# Nanobody replacements against an ABM domain-containing protein

The target, an ABM domain-containing protein from leotiomyceta: MLTTHPDTDMRAKPDQESISKLSAKLQEASAVYSKDKETLSWHVMQSVHDPQDFCIVERYLNEGSQTYHLNNPYWKTFDPYVIPLLEKEMDLRRFEELEEKKE

The starting nanobody, numbered sequentially along its chain: QVQLQESGGGLVQAGGSLRLSCAASGSIGKILAMDWDRQAPGKQRELVATIFSDGYTYYADSVKGRFTISRDNAKNTVYLQMNSLKPEDTAVYYCNALVMDDDDDVYDYWGQGTQVTVSS

Here is the predicted structure of the unmutated complex.
Amino acid sequence: MLTTHPDTDMRAKPDQESISKLSAKLQEASAVYSKDKETLSWHVMQSVHDPQDFCIVERYLNEGSQTYHLNNPYWKTFDPYVIPLLEKEMDLRRFEELEEKKE
Amino acid sequence: QVQLQESGGGLVQAGGSLRLSCAASGSIGKILAMDWDRQAPGKQRELVATIFSDGYTYYADSVKGRFTISRDNAKNTVYLQMNSLKPEDTAVYYCNALVMDDDDDVYDYWGQGTQVTVSS
């Protein structure tokens, strides 16, 4: 079974308000999106070294599974809120998970 | 369940103003955002303005500086103040609310729309 694994890197503007708003919005999005059908996980992380840096790691059963996430009505509030808080464009990369070695 | 009731539409001359209202009622959960969309004849619906639960706002470029979205939390009512209206603003304006329930499931609700017509 091949899982689809989008990774999105984000960099907030350097002021504390932008960092705090981005952190809170990402946590809200994680709570909402993690429950979407065929979504295995929707995790958000902040760099331990640079508070401006955030990462979203998403896992879906397969490529078609992301359709449920894209159809969640929450999506339409995400970009209008998040993009003005960013110092630069989001960096989205897509992966398929390699097979895990079983013991 | 959430019901949305728009009001305030009408006919206005170019350069004029209108104020739209959208009242939310019913079993209101956590409202994450409320927005105004519009749809002109023969065109797709487009987002006009959003107000988020923390008070942050968004405006489409075509209306920025002319329209102002605001909210009265005591009345669960959102307003769109539309100034310097142009014939291009003619459309049916729809209110939308994005609501999160206790299980973090998200639903959107739509009003029936209110017609705004701007004559030259």

All structures and binding outcomes here are computed predictions, not measurements.

## CDR1 and CDR2

Trial 1 is I28L, and the starting design is the reference. Binder I28, in CDR1, has no consistent contact with the target. Which tag fits this variant's predicted binding: better, worse or tie?

Result: Tie. L28 is no more engaged than isoleucine, so the swap probably has little to act on. Elsewhere, binder D37 gains a salt bridge to target K76, with no evident benefit. The reference stays.

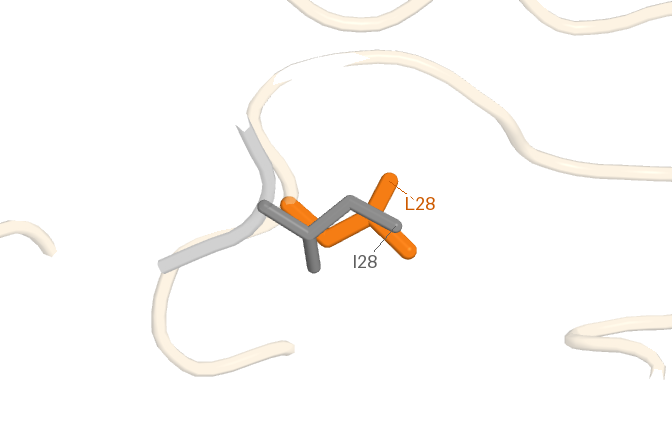
I28L has no target residue near enough to draw; in the close-ups, the old side chain is gray, the new one orange and target residues blue. Only one of the repeated predictions is pictured each time, with dashes for its possible hydrogen bonds; the text counts only contacts that most of the models share.

Trial 2 is Y58L. Binder Y58, in CDR2, rests against target P80. Is the variant predicted to bind better than the reference, worse, or the same?

Result: About the same. L58 also rests on P80, suggesting that an aliphatic side chain can cover this proline as well as a ring does. Two polar links disappear without apparent cost: the salt bridge from binder D54 to target K21 and the hydrogen bond from binder N96 to target K76. Y58 stays.

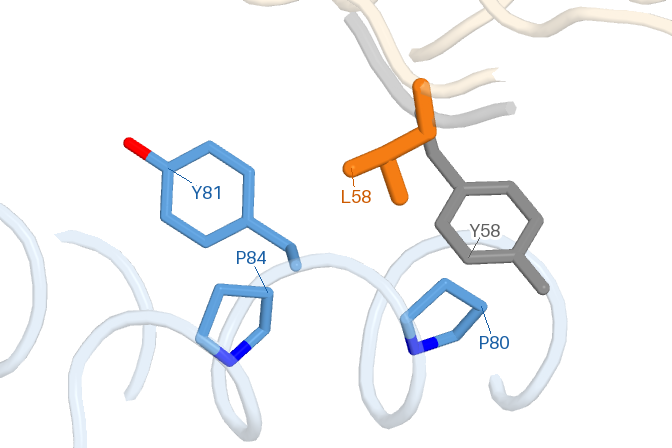
Y58L with target P80, Y81 and P84.

Trial 3 is D54L. Binder D54, in CDR2, forms a salt bridge with target K21 and both hydrogen-bonds to and lies against target Y81. Does predicted binding go up, go down or stay flat?

Result: Down, sharply. The variant cannot be placed on the target with confidence, so its contacts cannot be read. Leucine has neither a charge nor a side-chain hydrogen-bond acceptor, and it probably leaves the polar groups here without a partner. D54 stays.

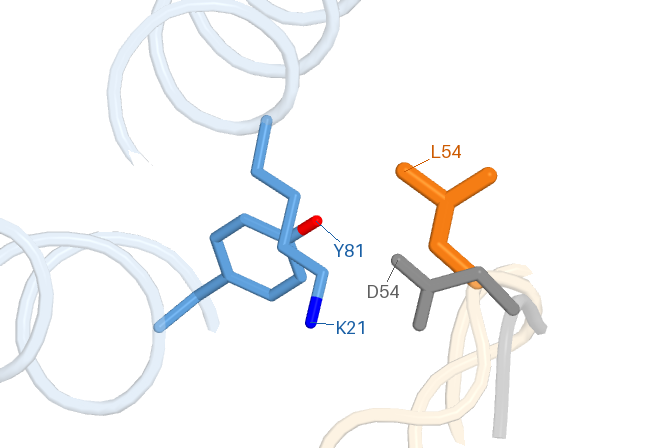
D54L with target K21 and Y81.

Trial 4 is Y56W. Binder Y56, also in CDR2, leans on target Y81. Is this a neutral change for predicted binding?

Result: Yes, roughly neutral. W56 keeps Y81 and extends to target K21 and L85. There seems to be room for the larger ring, but covering more surface brings no clear gain, and the reference is unchanged.

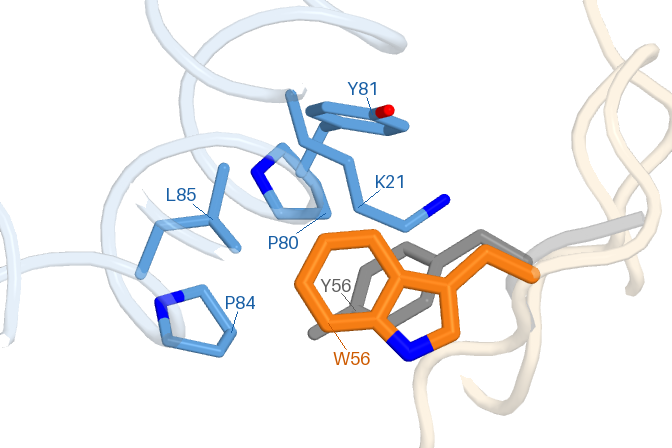
Y56W with target K21, P80, Y81, P84 and L85.

Trial 5 is D54E, which lengthens the binder's acidic side chain that pairs with target K21 and hydrogen-bonds to and touches target Y81. Should its predicted binding be tagged better, worse or tie?

Result: Worse. E54 keeps both interactions with Y81 but loses the salt bridge. That loss alone is a weak explanation, since Y58L loses the same bridge and ties. More likely, the site suits the short reach of aspartate, and charge is only part of the fit. D54 stays.

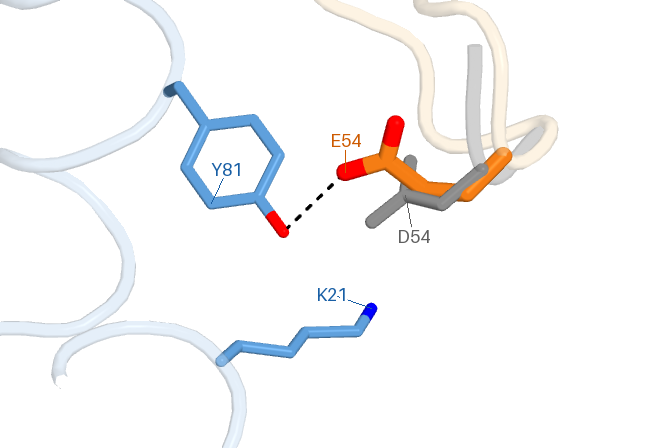
D54E with target K21 and Y81.

## CDR3 opposite target K35 and P73

Trial 6 is D104M. Binder D104, in CDR3, lies against A31 and K35 on a target helix. Compared with the reference, is predicted binding better, worse or the same?

Result: About the same. M104 touches K35 but no longer A31. The aspartate has no salt bridge with that lysine to begin with, which may be why its charge is dispensable. Methionine is not carried forward.

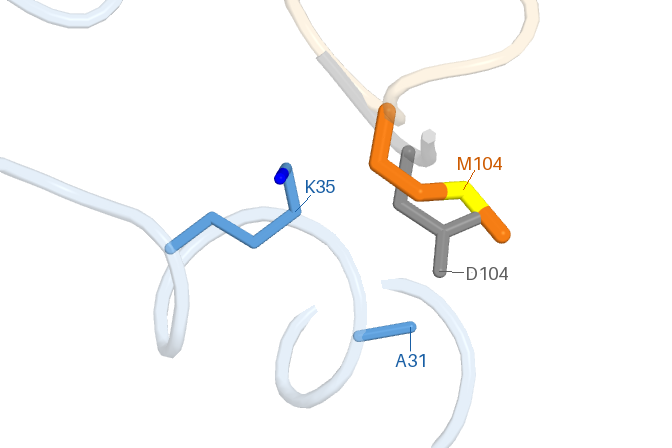
D104M with target A31 and K35.

Trial 7 is D103W. Binder D103, the neighboring CDR3 residue, only grazes target K35. Up, down or flat: what happens to predicted binding?

Result: Flat. W103 makes a backbone hydrogen bond with K35, but such a bond does not call for tryptophan, and the large ring finds no surface to settle on. The side chain probably contributes little here. The reference stays.

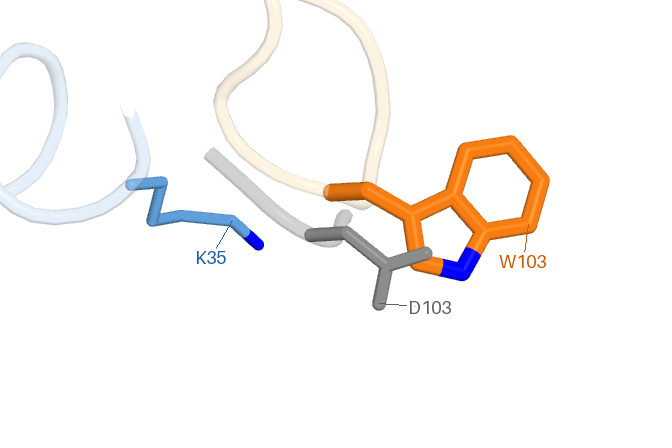
D103W with target K35.

Trial 8 is D103A+D104T. In the reference, binder D103 brushes target K35, while D104 sits against target A31 and K35. Is the pair predicted to be neutral for binding?

Result: Yes, about neutral. A103 makes the backbone hydrogen bond with K35, and T104 only skims A31, V32 and K35. Elsewhere, binder D37 gains a salt bridge to target K76, while binder N96 loses its hydrogen bond to K76 and binder D54 no longer packs against target Y81. Neither acid at 103 or 104 appears essential, but the pair is not kept.

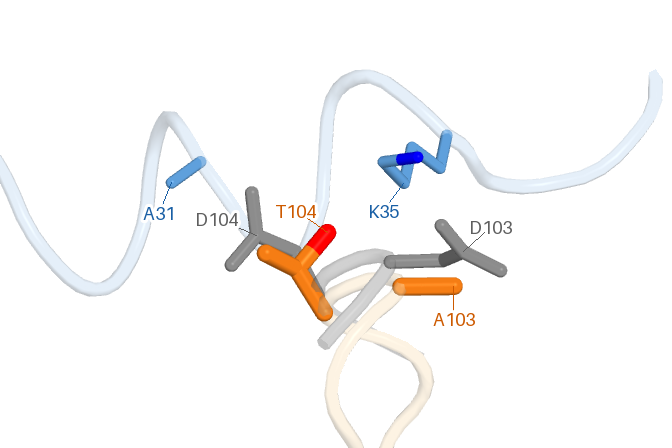
D103A+D104T with target A31 and K35.

Trial 9 is D108F. Binder D108, late in CDR3, touches target P73. Which tag does the prediction earn: better, worse or tie?

Result: Worse. F108 touches both P73 and K76, and binder A33 and Y58 pick up target T77 and P84, respectively. Binder N96 loses its hydrogen bond to K76, though it also does so in variants that tie. The contacts do not settle the cause, but trading an acid for a bulky hydrophobic ring may be unfavorable beside this lysine. D108 stays.

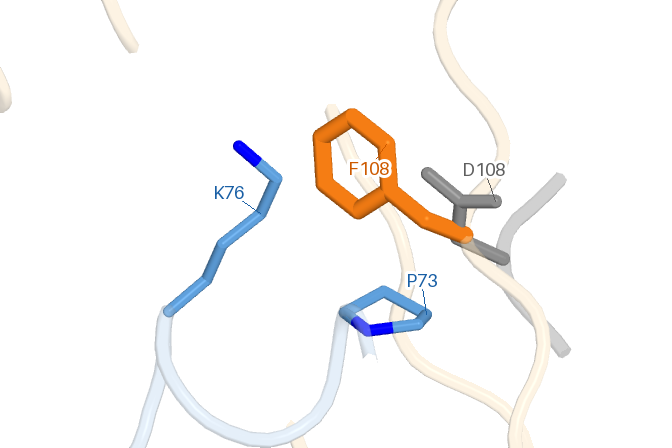
D108F with target P73 and K76.

## CDR2 opposite target K21 and Y81

Trial 10 is D54Y. Binder D54 holds a salt bridge to target K21, along with a hydrogen bond and close packing to target Y81. Is the variant expected to bind better than the reference, worse, or the same?

Result: Much worse. No reliable bound arrangement emerges. Tyrosine can form hydrogen bonds, but it is uncharged and much larger than aspartate. Together with leucine and glutamate, it suggests that this position needs both a short side chain and an acidic one. D54 stays.

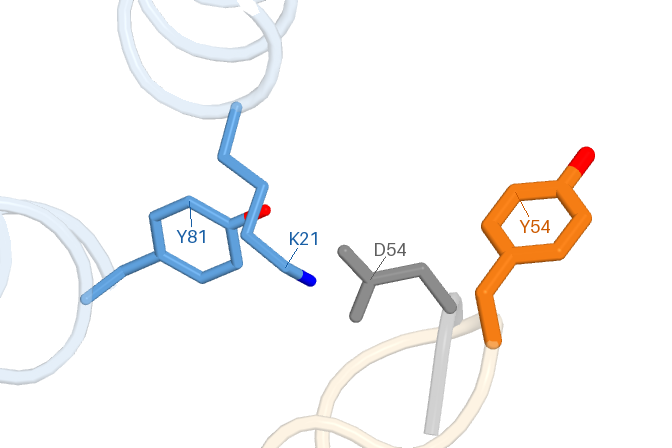
D54Y, overlaid on the reference's pose, with target K21 and Y81.

Trial 11 is Y56G, which removes the binder ring that leans on target Y81. Does modelled binding go up, go down or stay flat?

Result: Flat. G56 makes no lasting contact, binder D54 loses its salt bridge to target K21, and binder D104 loses touch with target K35. Since both glycine and tryptophan tie with tyrosine, ring packing at 56 seems to matter little. The reference stays.

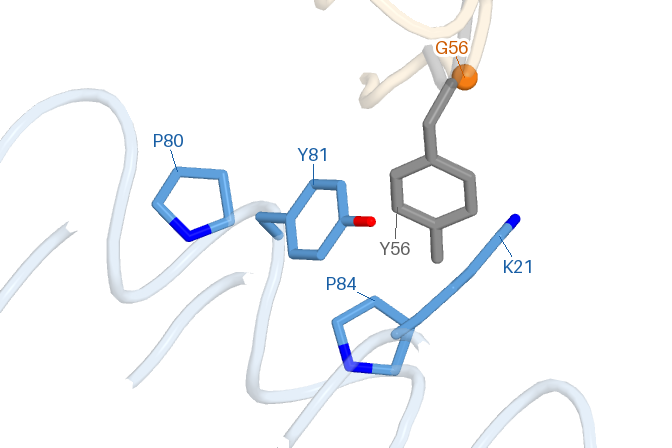
Y56G with target K21, P80, Y81 and P84.

## CDR3 opposite target Y74 and T77

Trial 12 is L98I. Binder L98, in CDR3, nestles against target P73, Y74 and T77. Is this change neutral for predicted binding?

Result: No, it is predicted to be beneficial, and L98I becomes the reference. I98 lies against K76 and T77, giving up P73 and Y74. Binder V106 now reaches P73, and binder A33 meets T77. Isoleucine has the same size as leucine but branches closer to the backbone, which may let the neighboring residues settle more snugly on this helix.

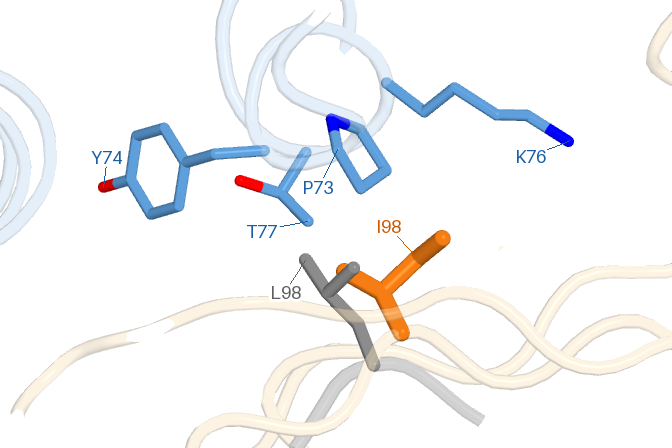
L98I with target P73, Y74, K76 and T77.

Trial 13 is V106F. In the new reference, binder V106 of CDR3 contacts target V32, P73 and Y74. How should its predicted binding be tagged: better, worse or tie?

Result: Worse. F106 touches the same three residues. Binder Y58 gains target P84, but binder A33 loses target T77, and binder D103 loses a backbone hydrogen bond with target K35. Valine may already fill the available space, so that a ring nudges the rest of the binder out of position. V106 stays.

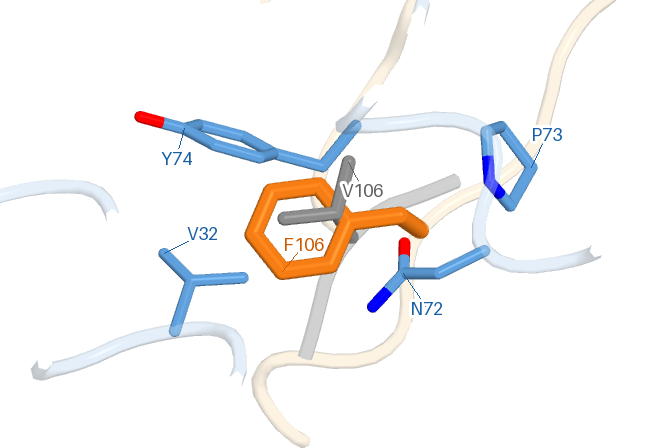
V106F with target V32, N72, P73 and Y74.

## Across the three binding loops

Trial 14 is L32P+Y56W. Binder L32, in CDR1, rests on target Y74, and binder Y56 on target Y81. Is predicted binding better than the reference, worse, or the same?

Result: Worse. P32 touches T77 instead of Y74, W56 again spreads over K21, Y81 and L85, and binder M100 gains target E28. Y56W alone ties on the starting design, so proline is the likelier cause, perhaps by abandoning Y74 or constraining the loop. It is not tested alone, however. Neither replacement is kept.

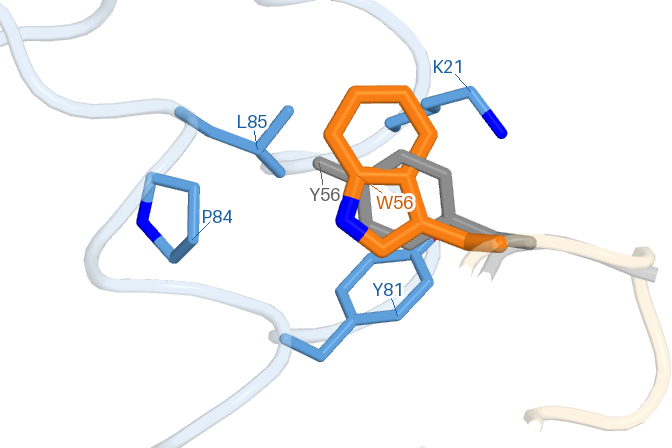
The Y56W replacement of this pair with target K21, Y81, P84 and L85.

Trial 15 is Y56T+D104Y. Binder Y56 leans on target Y81, and in the current reference binder D104 touches only target K35. Is the predicted effect on binding up, down or flat?

Result: Up, and both replacements join L98I in the reference. T56 stays against Y81 and hydrogen-bonds to target K21, while Y104 spreads across A31, V32 and K35. The gain comes despite losing the D54 salt bridge to K21 and the contacts of binder A33 and L47 with target T77 and P80, respectively. A small hydroxyl side chain plausibly suits the lysine's tip, and a flat ring suits the nonpolar patch on the helix. Neither replacement is tried alone, so the credit belongs to the pair.

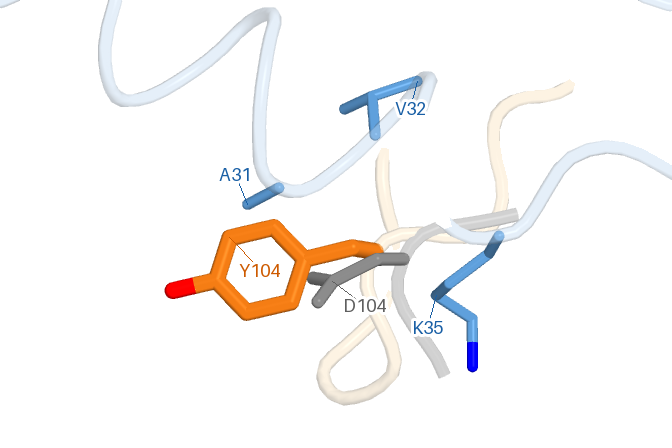
The D104Y replacement of this pair with target A31, V32 and K35.

Trial 16 is K30R. Binder K30, in CDR1, makes only glancing contact with target E28. Is the change computed to be neutral for binding?

Result: Yes, essentially neutral. R30 is just as marginal against E28. The charges are complementary, but neither side chain forms a salt bridge, which probably leaves little to gain or lose. K30 stays.

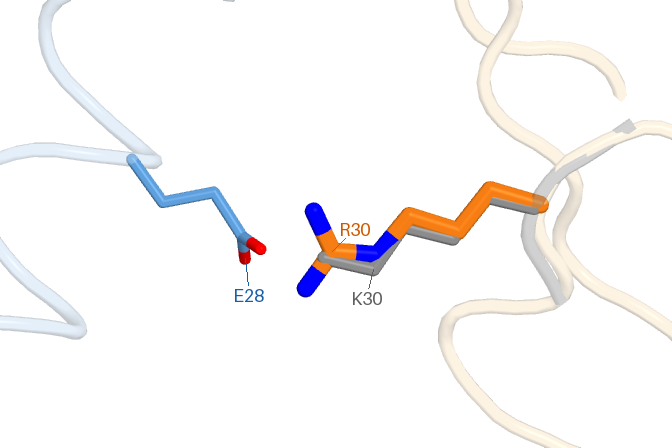
K30R with target E28.

Trial 17 is N96K+Y104Q, both in CDR3. Binder N96 hydrogen-bonds to target K76, and binder Y104 covers target A31, V32 and K35. Which tag fits the predicted binding: better, worse or tie?

Result: Worse, by a wide margin. K96 puts a positive charge near K76, and the salt bridges from binder D35 and D37 to that lysine both vanish. Q104 only skims the patch that tyrosine covers. Charge repulsion and lost packing are both plausible causes, and this trial cannot separate them. Neither replacement is kept.

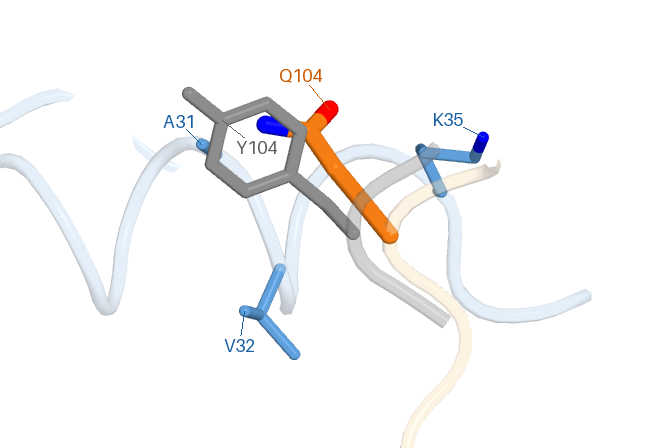
The Y104Q replacement of this pair with target A31, V32 and K35.

## What this target wants

The best design overall carries Y56T+L98I+D104Y. It is predicted to bind far better than the starting design, with moderate confidence in the modelled interface.

Its sequence: QVQLQESGGGLVQAGGSLRLSCAASGSIGKILAMDWDRQAPGKQRELVATIFSDGTTYYADSVKGRFTISRDNAKNTVYLQMNSLKPEDTAVYYCNAIVMDDDYDVYDYWGQGTQVTVSS

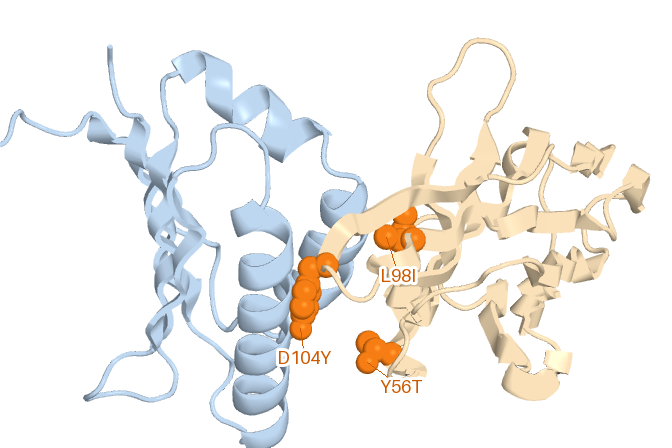
The whole final complex, with the target pale blue, the binder pale orange and the side chains that differ from the start as orange spheres.

The predictions favor a binder that combines specific polar contacts with well-fitted packing on the target's helices. Target K76 is met by binder D35, framework D37 and N96, so acidic or neutral polar partners appear to suit it. At target Y81, the clearest preference is for the short, acidic binder D54, which keeps its hydrogen bond in the final design even without a salt bridge to K21. Beside it, binder T56 hydrogen-bonds to K21, though that position tolerates very different sizes.

For packing, the predictions favor compact, branched side chains: binder I98 against target K76 and T77, and binder V106 against target V32, P73 and Y74. Binder Y104, favored together with T56, covers target A31, V32 and K35. Binder L32 rests on Y74, Y58 on P80, and the untested F52 on T77, P80 and Y81. The replacements tried at binder 28, 30, 58 and 103 make little predicted difference.

The predictions argue against longer or nonpolar replacements for binder D54 and against phenylalanine at 106 or 108. With less certainty, because they appear only in pairs, they also argue against proline at 32, glutamine at 104 and a positive charge at 96 facing target K76.